Substitutions in a nanobody against a Comamonadaceae antitoxin protein

The target is the antitoxin Xre/MbcA/ParS-like toxin-binding domain-containing protein from Comamonadaceae.

Target sequence: MTRDIYVSAAEAAALLREGQQYRHDRLRAADMITVEEAGLIMGVDDSTIAAWIVAGKCIGLGDPDGAMKLPRWQFEPSAWSSIQRIGRSLGTRDCWQIFDFLETPASALGGLTPRVALEQGMPVQRVLAAATAYAH

Starting nanobody, numbered sequentially along its chain: QVQLVESGGGLVQPGGRLRLSCAASGFTSKIFLMQWYRQSPGTERELVAAIYVRAGRTDYGDSVKGRFTISRDNAKTTVYLEMNSLKPEDTATYYCSANDEDDQYWGRGTQVTVSS

In silico complex, binder last:
């Protein structure tokens, strides 16, 4: 039987370490805020922010050490209004999957990331269509 | 029963001004965000202005920055859109939107026509 590509155990372990390092570094970037900071921006209690993360209304990214970080840019009014709809179009409540979609360039968006497309005022329906296509 | 009632639309000459109002009622949860959107025939709705009504933070679409101002009443249940230096390209149906902690709601819209 002919196989397309195989990855050794050592290569797989190296890829996992790179992915773990990426997430670790990403959570420490300046655009990552706390639940308390998000509550101040939105004018709601910390418990409301936590409930929104569980409900898929906004993105919360957990550190194994228990620190919760949230991308600040999702709390711009235009972006926030779209987050739950994007998660639904992706078919997931996994915040890392939703976050990775939003920061991955898409040909359906002319090479823009979904995040930048939303910031530039691209119609939300185009981003939702890209999310549906991305999920399959 | 939740209601959003827009008012203040109409016909105005280029360079003119209008003030739109949106009154929210019947909400059982506190409203935290109110927005104005607009739509012309053959286009998609675009964000015009937004306010986090409890935090006070505002945001505007690029095409209206410096000309439009969103504000709120003290009860945080009514928002206003002050529209100055109106242009023909501002002609659209203007929709109010409000979010409580659970859902987003839309008004029926009010027509703004800028024409000489």
């Amino acid at each position: 039987m002919t196989r397309d590509i195989y990855v050794s155990a050592a290569e797989a372990a190296a890829l996992l370490r790179e992915g773990q390092q990426y997430r670790h570094d990403r959570l420490r970037a300046a655009d990552m805020i706390t639940v308390e900071e998000a509550g101040l921006i939105m004018g709601v209690d910390d418990s409301t922010i936590a409930a929104w993360i569980v409900a898929g209304k906004c993105i919360g990214l957990g550190d194994p050490d228990g620190a919760m970080k949230l991308p600040r840019w999702q709390f711009e009014p235009s972006a926030w209004s779209s987050i739950q709809r994007i998660g639904r179009s992706l078919g997931t409540r996994d915040c890392w999957q939703i976050f990775d979609f939003l920061e991955t360039p898409a040909s359906a968006l002319g090479g823009l990331t979904p995040r930048v497309a939303l910031e530039q005022g691209m119609p939300v329906q185009r981003v939702l269509a890209a999310a549906t296509a991305y999920a399959h | 029963q939740v209601q959003l009632v827009e008012s203040g639309g109409g016909l105005v000459q280029p360079g003119g001004r209008l003030r739109l109002s949106c009154a929210a009622s019947g909400f059982t949860s506190k409203i935290f965000l109110m927005q104005w959107y607009r739509q012309s025939p053959g286009t998609e709705r675009e964000l015009v202005a937004a306010i986090y009504v409890r935090a006070g933070r505002t945001d505007y679409g690029d095409s209206v920055k410096g000309r439009f101002t969103i504000s709120r009443d003290n009860a945080k249940t009514t928002v206003y859109l002050e529209m100055n230096s109106l242009k023909p390209e501002d002609t659209a149906t203007y929709y109010c939107s409000a979010n409580d902690e659970d859902d987003q709601y839309w008004g029926r819209g009010t027509q703004v026509t800028v024409s000489s």

None of these binders has been made or assayed, so every structure and outcome is a prediction.

The first mutant, R57N in the binder's CDR2, is predicted to be helpful and becomes the incumbent, the best design so far. Arginine forms a salt bridge with target E76, whereas asparagine only grazes target I41 and P77. The benefit may be indirect, since binder L33 now rests against target W80, and binder Y52 against target F75 and E76.

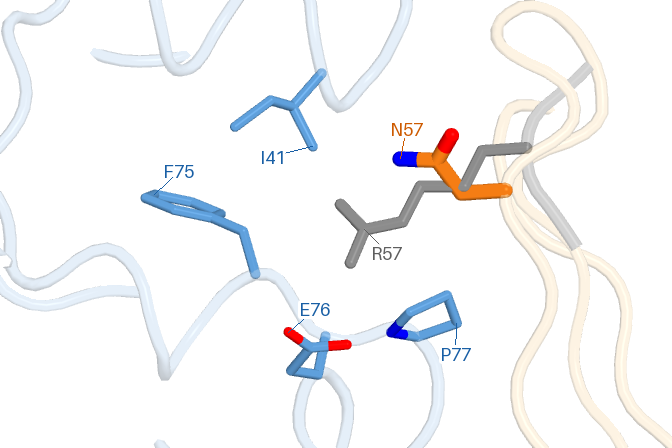
R57N, with the old side chain gray, the new one orange, and target I41, F75, E76 and P77 blue. Dashes in these pictures mark polar contacts in a single prediction; some don't hold up in repeat predictions, and the text doesn't count them.

D103Y, in CDR3, is predicted to be very harmful. The aspartate has no stable partner on the target, yet with tyrosine the binder cannot be placed reliably. The contacts do not explain why.

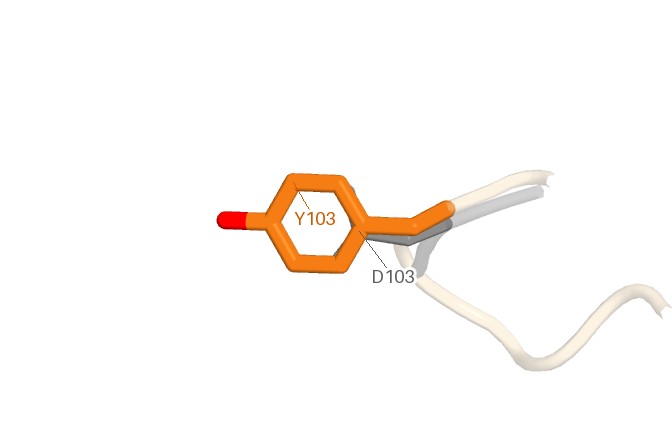
D103Y, overlaid on the incumbent's pose.

Together, F32D and L33M in CDR1 are predicted to be very helpful, and both join the incumbent. Phenylalanine lies against target M42, V44, W52 and W80; aspartate keeps M42 and W80 and adds a hydrogen bond to the latter. The flexible methionine reaches beyond W80 to target M42, F75, E76 and P77. The whole binder also shifts, bringing its Q35 onto target P77, so neither substitution can be credited alone.

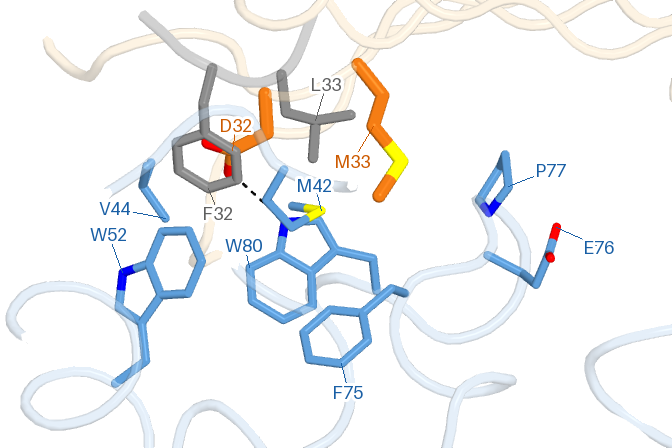
F32D and L33M with target M42, V44, W52, F75, E76, P77 and W80.

Pairing Q35L in CDR1 with Y52W in CDR2 is predicted to be very harmful. Leucine still meets target P77. Tryptophan keeps the tyrosine's hydrogen bond to the target F75 backbone but trades target M42 for E76 and P77. Binder N99 loses hydrogen bonds to target W80 and S81, suggesting that the disturbance spreads to CDR3.

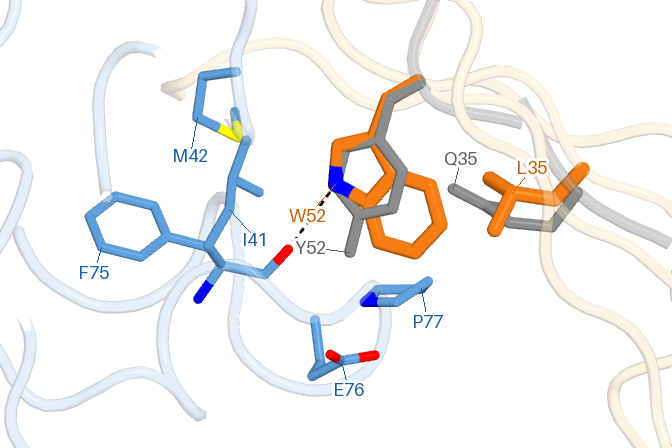
Q35L and Y52W with target I41, M42, F75, E76 and P77.

The mutant carrying N57G and D102E is predicted to be harmless but no improvement, so the incumbent stays. Glycine gives up a faint contact with target I41, while glutamate preserves the aspartate's salt bridge to target K57. Either acid seems able to serve that lysine.

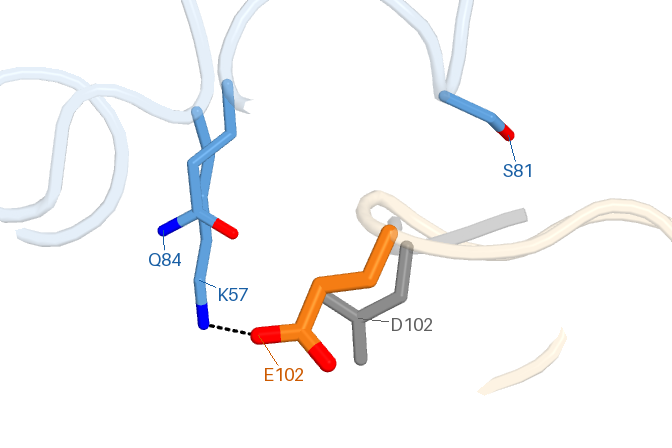
D102E with target K57, S81 and Q84.

In CDR3, D100H is predicted to be harmful. The aspartate's backbone hydrogen-bonds to target S81, whereas histidine makes no lasting contact. Binder R54 also loses its bonds to the backbone of target M42 and G43. The aspartate side chain may act by shaping its own loop.

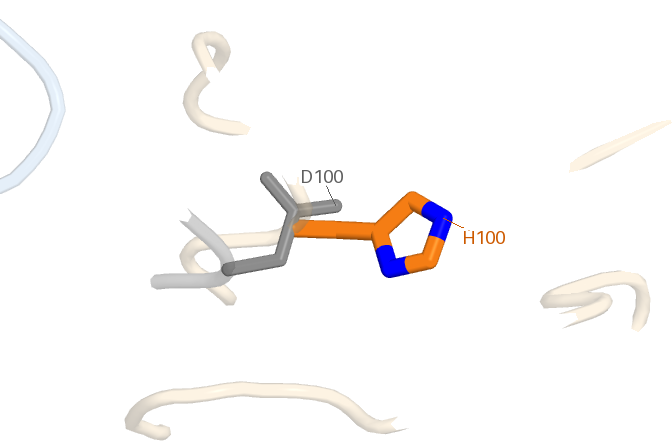
The binder's D100H substitution.

Combining Q35V with N99Y is predicted to be very harmful. Valine retains the contact with target P77. In CDR3, asparagine hydrogen-bonds to target S81 and the backbone of P77 and W80; tyrosine lies against these residues but keeps only the bond to P77. Binder D100 and D103 lose their backbone bonds to S81 too, perhaps because the ring displaces the loop.

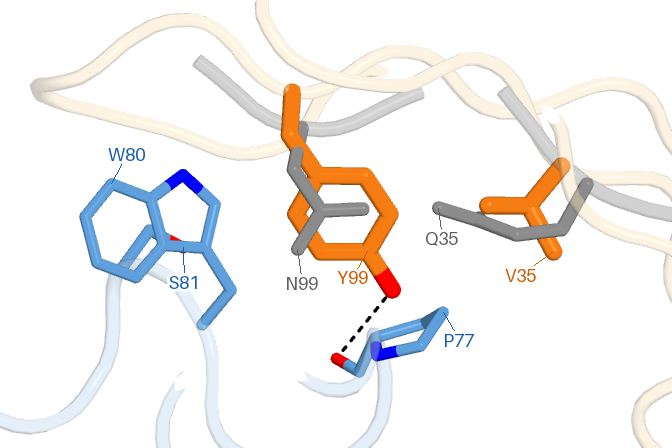
Q35V and N99Y with target P77, W80 and S81.

The CDR2 substitutions A50V, V53T and A55T are predicted to be helpful as a set, and all are carried forward. Valine sits against target P77, which alanine hardly reaches, and framework residues L47 and E44 gain contacts with target P77 and G121, respectively. Binder position 53 stays free, and 55 still only skims the target. Better nonpolar cover of the proline is a plausible cause, though V50 is not tested alone.

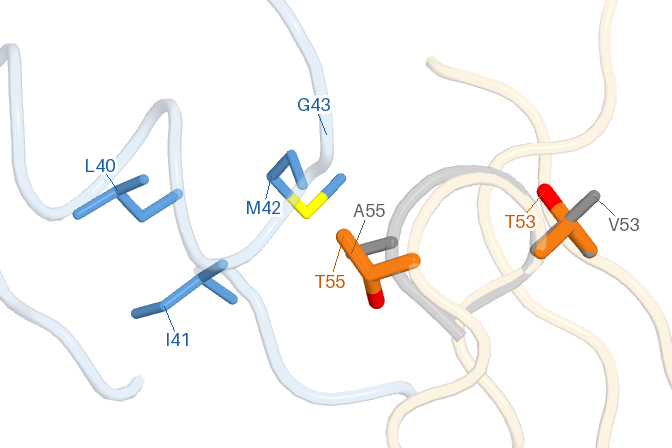
V53T and A55T with target L40, I41, M42 and G43.

A mutant with D32F, R54W and D102T is predicted to be very harmful. Phenylalanine regains target V44 and W52 but loses W80, tryptophan drops the arginine's bond to the target M42 backbone, and threonine cannot form the salt bridge with target K57. Each removes a polar interaction, so the cost may be shared.

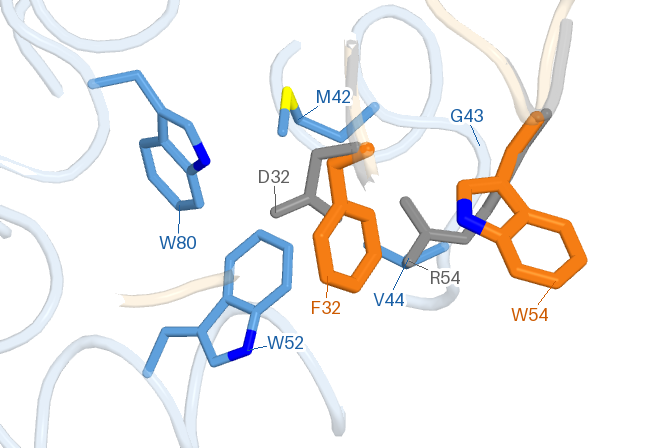
D32F and R54W with target M42, G43, V44, W52 and W80.

Changing CDR3 with N99L, D102E and D103E is predicted to be harmful. Leucine touches target P77 and W80, but its side chain cannot supply the asparagine's hydrogen bonds. Binder positions 100 and 103 also lose their backbone bonds to target S81. The salt bridge to target K57 survives, making the missing hydrogen bonds the likelier cause.

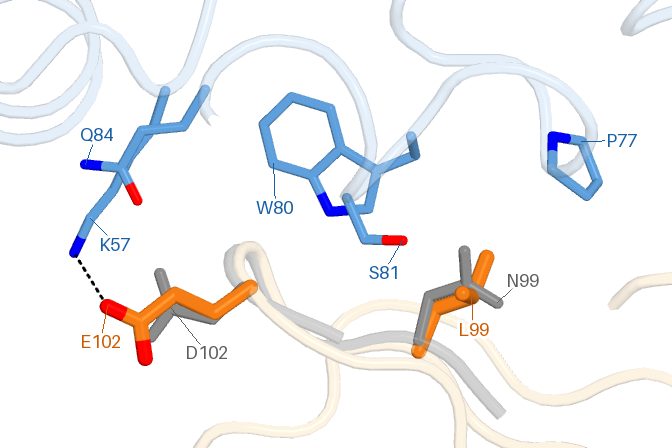
N99L and D102E with target K57, P77, W80, S81 and Q84.

On its own, D102W is predicted to be harmful. The salt bridge with target K57 gives way to a backbone hydrogen bond to target R85, and binder E101 stops leaning on target W52 and W80. A new salt bridge from binder D103 to R85 apparently does not compensate.

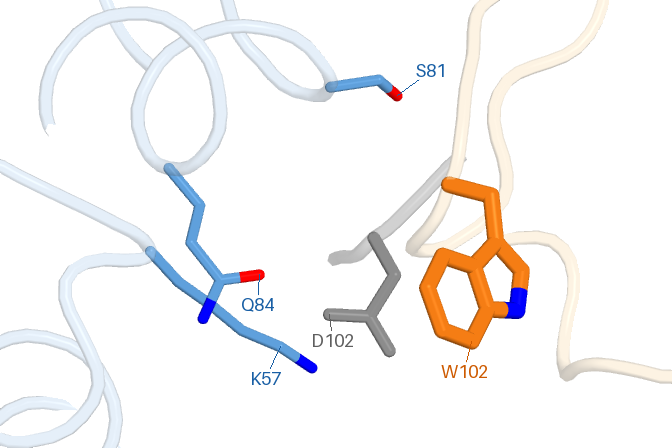
D102W with target K57, S81 and Q84.

D100L is predicted to be harmful. The backbone bond to target S81 fades to a glancing contact, and binder N99 loses its bond to target W80. As with histidine, this suggests that aspartate helps hold CDR3 in position.

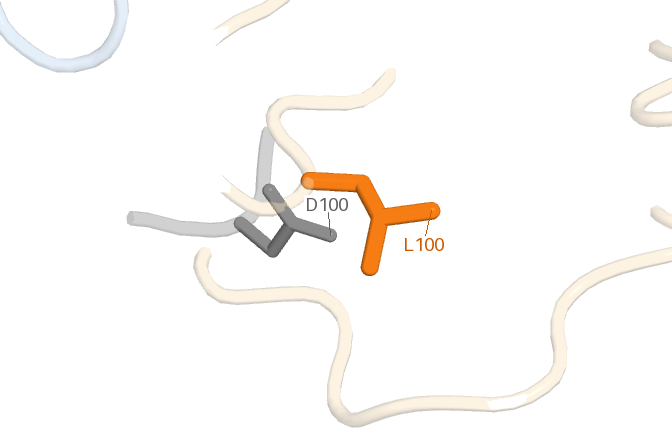
The binder's D100L substitution.

Back in CDR2, R54V is predicted to be harmful. Arginine stretches along target G43 and V44 and hydrogen-bonds to the M42 backbone. Valine keeps only G43, probably because it lacks both the reach and a side-chain donor.

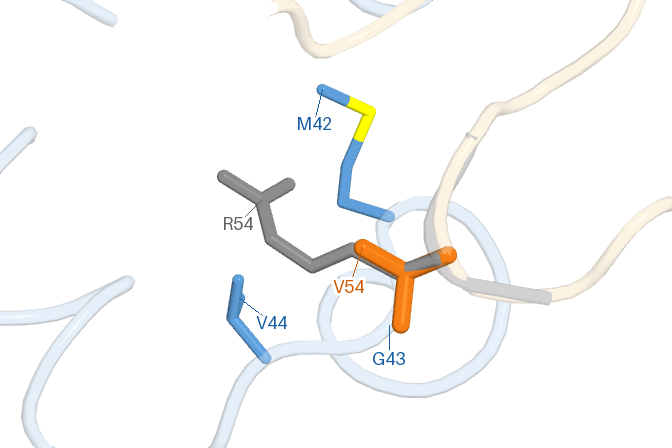
R54V with target M42, G43 and V44.

The pair N99D and E101D is predicted to be very harmful. In the incumbent, N99 bonds to the target backbone, while E101 lies against target W52 and W80 and forms a salt bridge with K57. The mutant has no dependable placement, so its contacts are unknown. Aspartate lacks asparagine's donor group and is shorter than glutamate; either difference could matter.

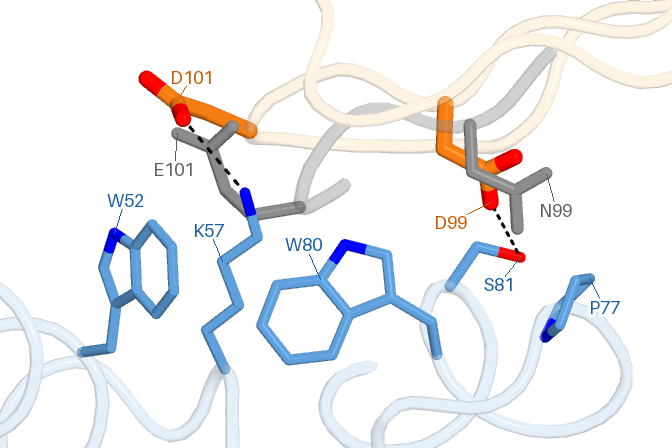
N99D and E101D with target W52, K57, P77, W80 and S81.

T55L is predicted to be harmless, roughly matching the incumbent without replacing it. Threonine only brushes target L40 through G43, and leucine settles on G43. Gains and losses elsewhere seem to cancel, including a new salt bridge from binder D103 to target R85 and a lost bond from binder N99 to target W80.

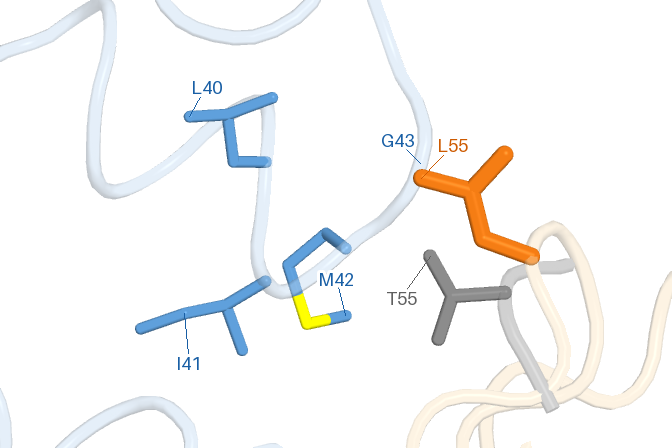
T55L with target L40, I41, M42 and G43.

Introducing Y52L with D100E is predicted to be very harmful. The incumbent's tyrosine covers target I41 and M42 and bonds to the F75 backbone, while its D100 bonds to target S81. No trustworthy pose emerges for the mutant. Losing the ring and hydroxyl could be responsible, but position 100 is sensitive too.

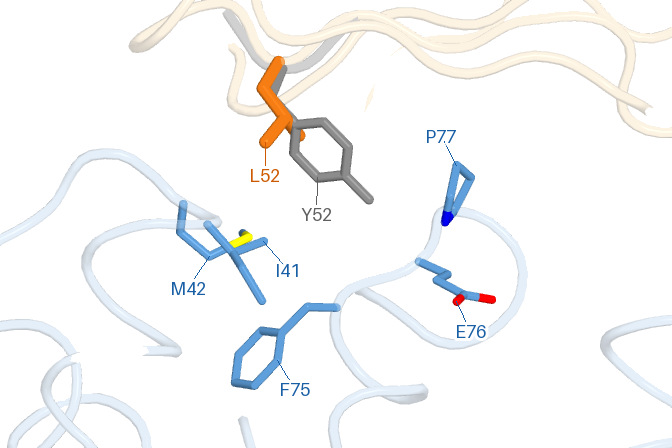
Y52L overlaid on the incumbent's pose, with target I41, M42, F75, E76 and P77.

Q35L alongside T55K is predicted to be very harmful. Leucine keeps target P77 and lysine reaches target G43, but binder N99 loses its bonds to the target backbone, and binder D59 nears the like-charged target E76. Every mutant replacing Q35 fares badly, hinting that it supports N99, although it is never changed alone.

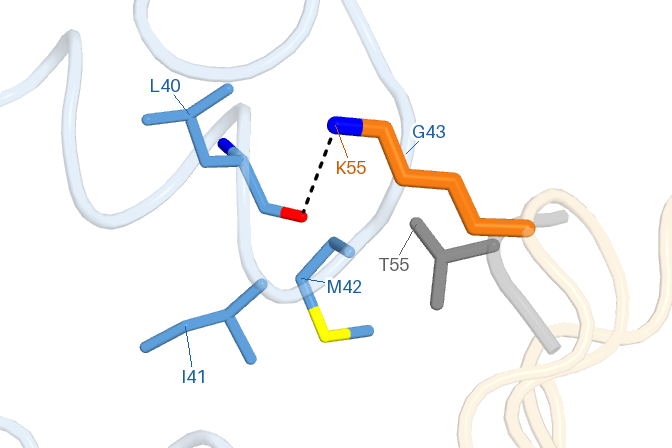
T55K with target L40, I41, M42 and G43.

In CDR1, M33F is predicted to be very harmful. Methionine now contacts target M42, P77 and W80, and phenylalanine adds F75 and E76. Binder E44 loses target G121, but it also does so in the harmless T55L, so the contacts leave the result unexplained. A rigid ring may fit here less well than a flexible chain.

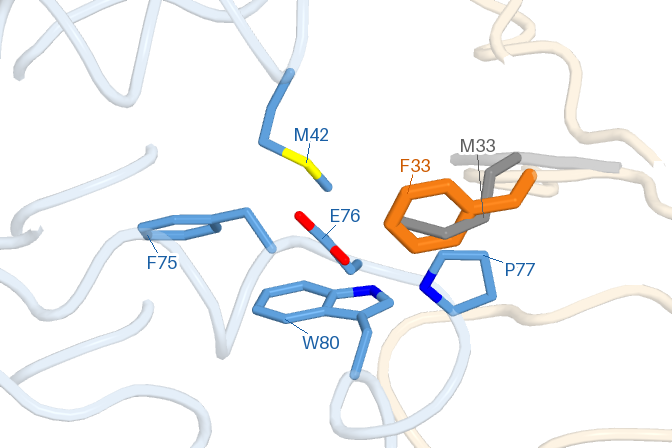
M33F with target M42, F75, E76, P77 and W80.

The best design carries F32D, L33M, A50V, V53T, A55T and R57N. It is predicted to be far better than the start, with a confidently modelled interface.

Final sequence: QVQLVESGGGLVQPGGRLRLSCAASGFTSKIDMMQWYRQSPGTERELVAVIYTRTGNTDYGDSVKGRFTISRDNAKTTVYLEMNSLKPEDTATYYCSANDEDDQYWGRGTQVTVSS

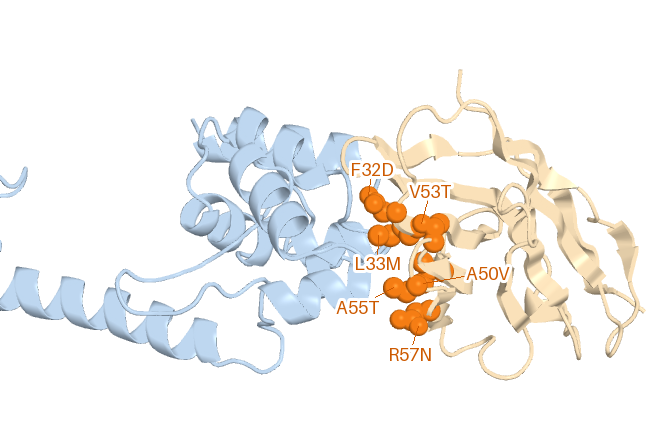
The final complex, with the target pale blue, the binder pale orange and the substituted side chains as orange spheres.

Against target M42, P77 and W80, the predictions favor a small polar residue beside a flexible nonpolar one, binder D32 and M33, with binder Q35, L47 and V50 around the proline. In CDR2, they favor tyrosine at 52 and arginine at 54, which combine packing with hydrogen bonds to the target backbone. Binder positions 55 and 57 appear more tolerant, though 57 does better with asparagine than arginine.

In CDR3, the predictions favor the hydrogen-bonding amide of N99, aspartates at 100 and 103 near target S81, and acids at 101 and 102 facing target K57. They argue against trading these polar residues for hydrophobic ones, and against introducing bulkier aromatic side chains at the interface, even where these touch more of the target.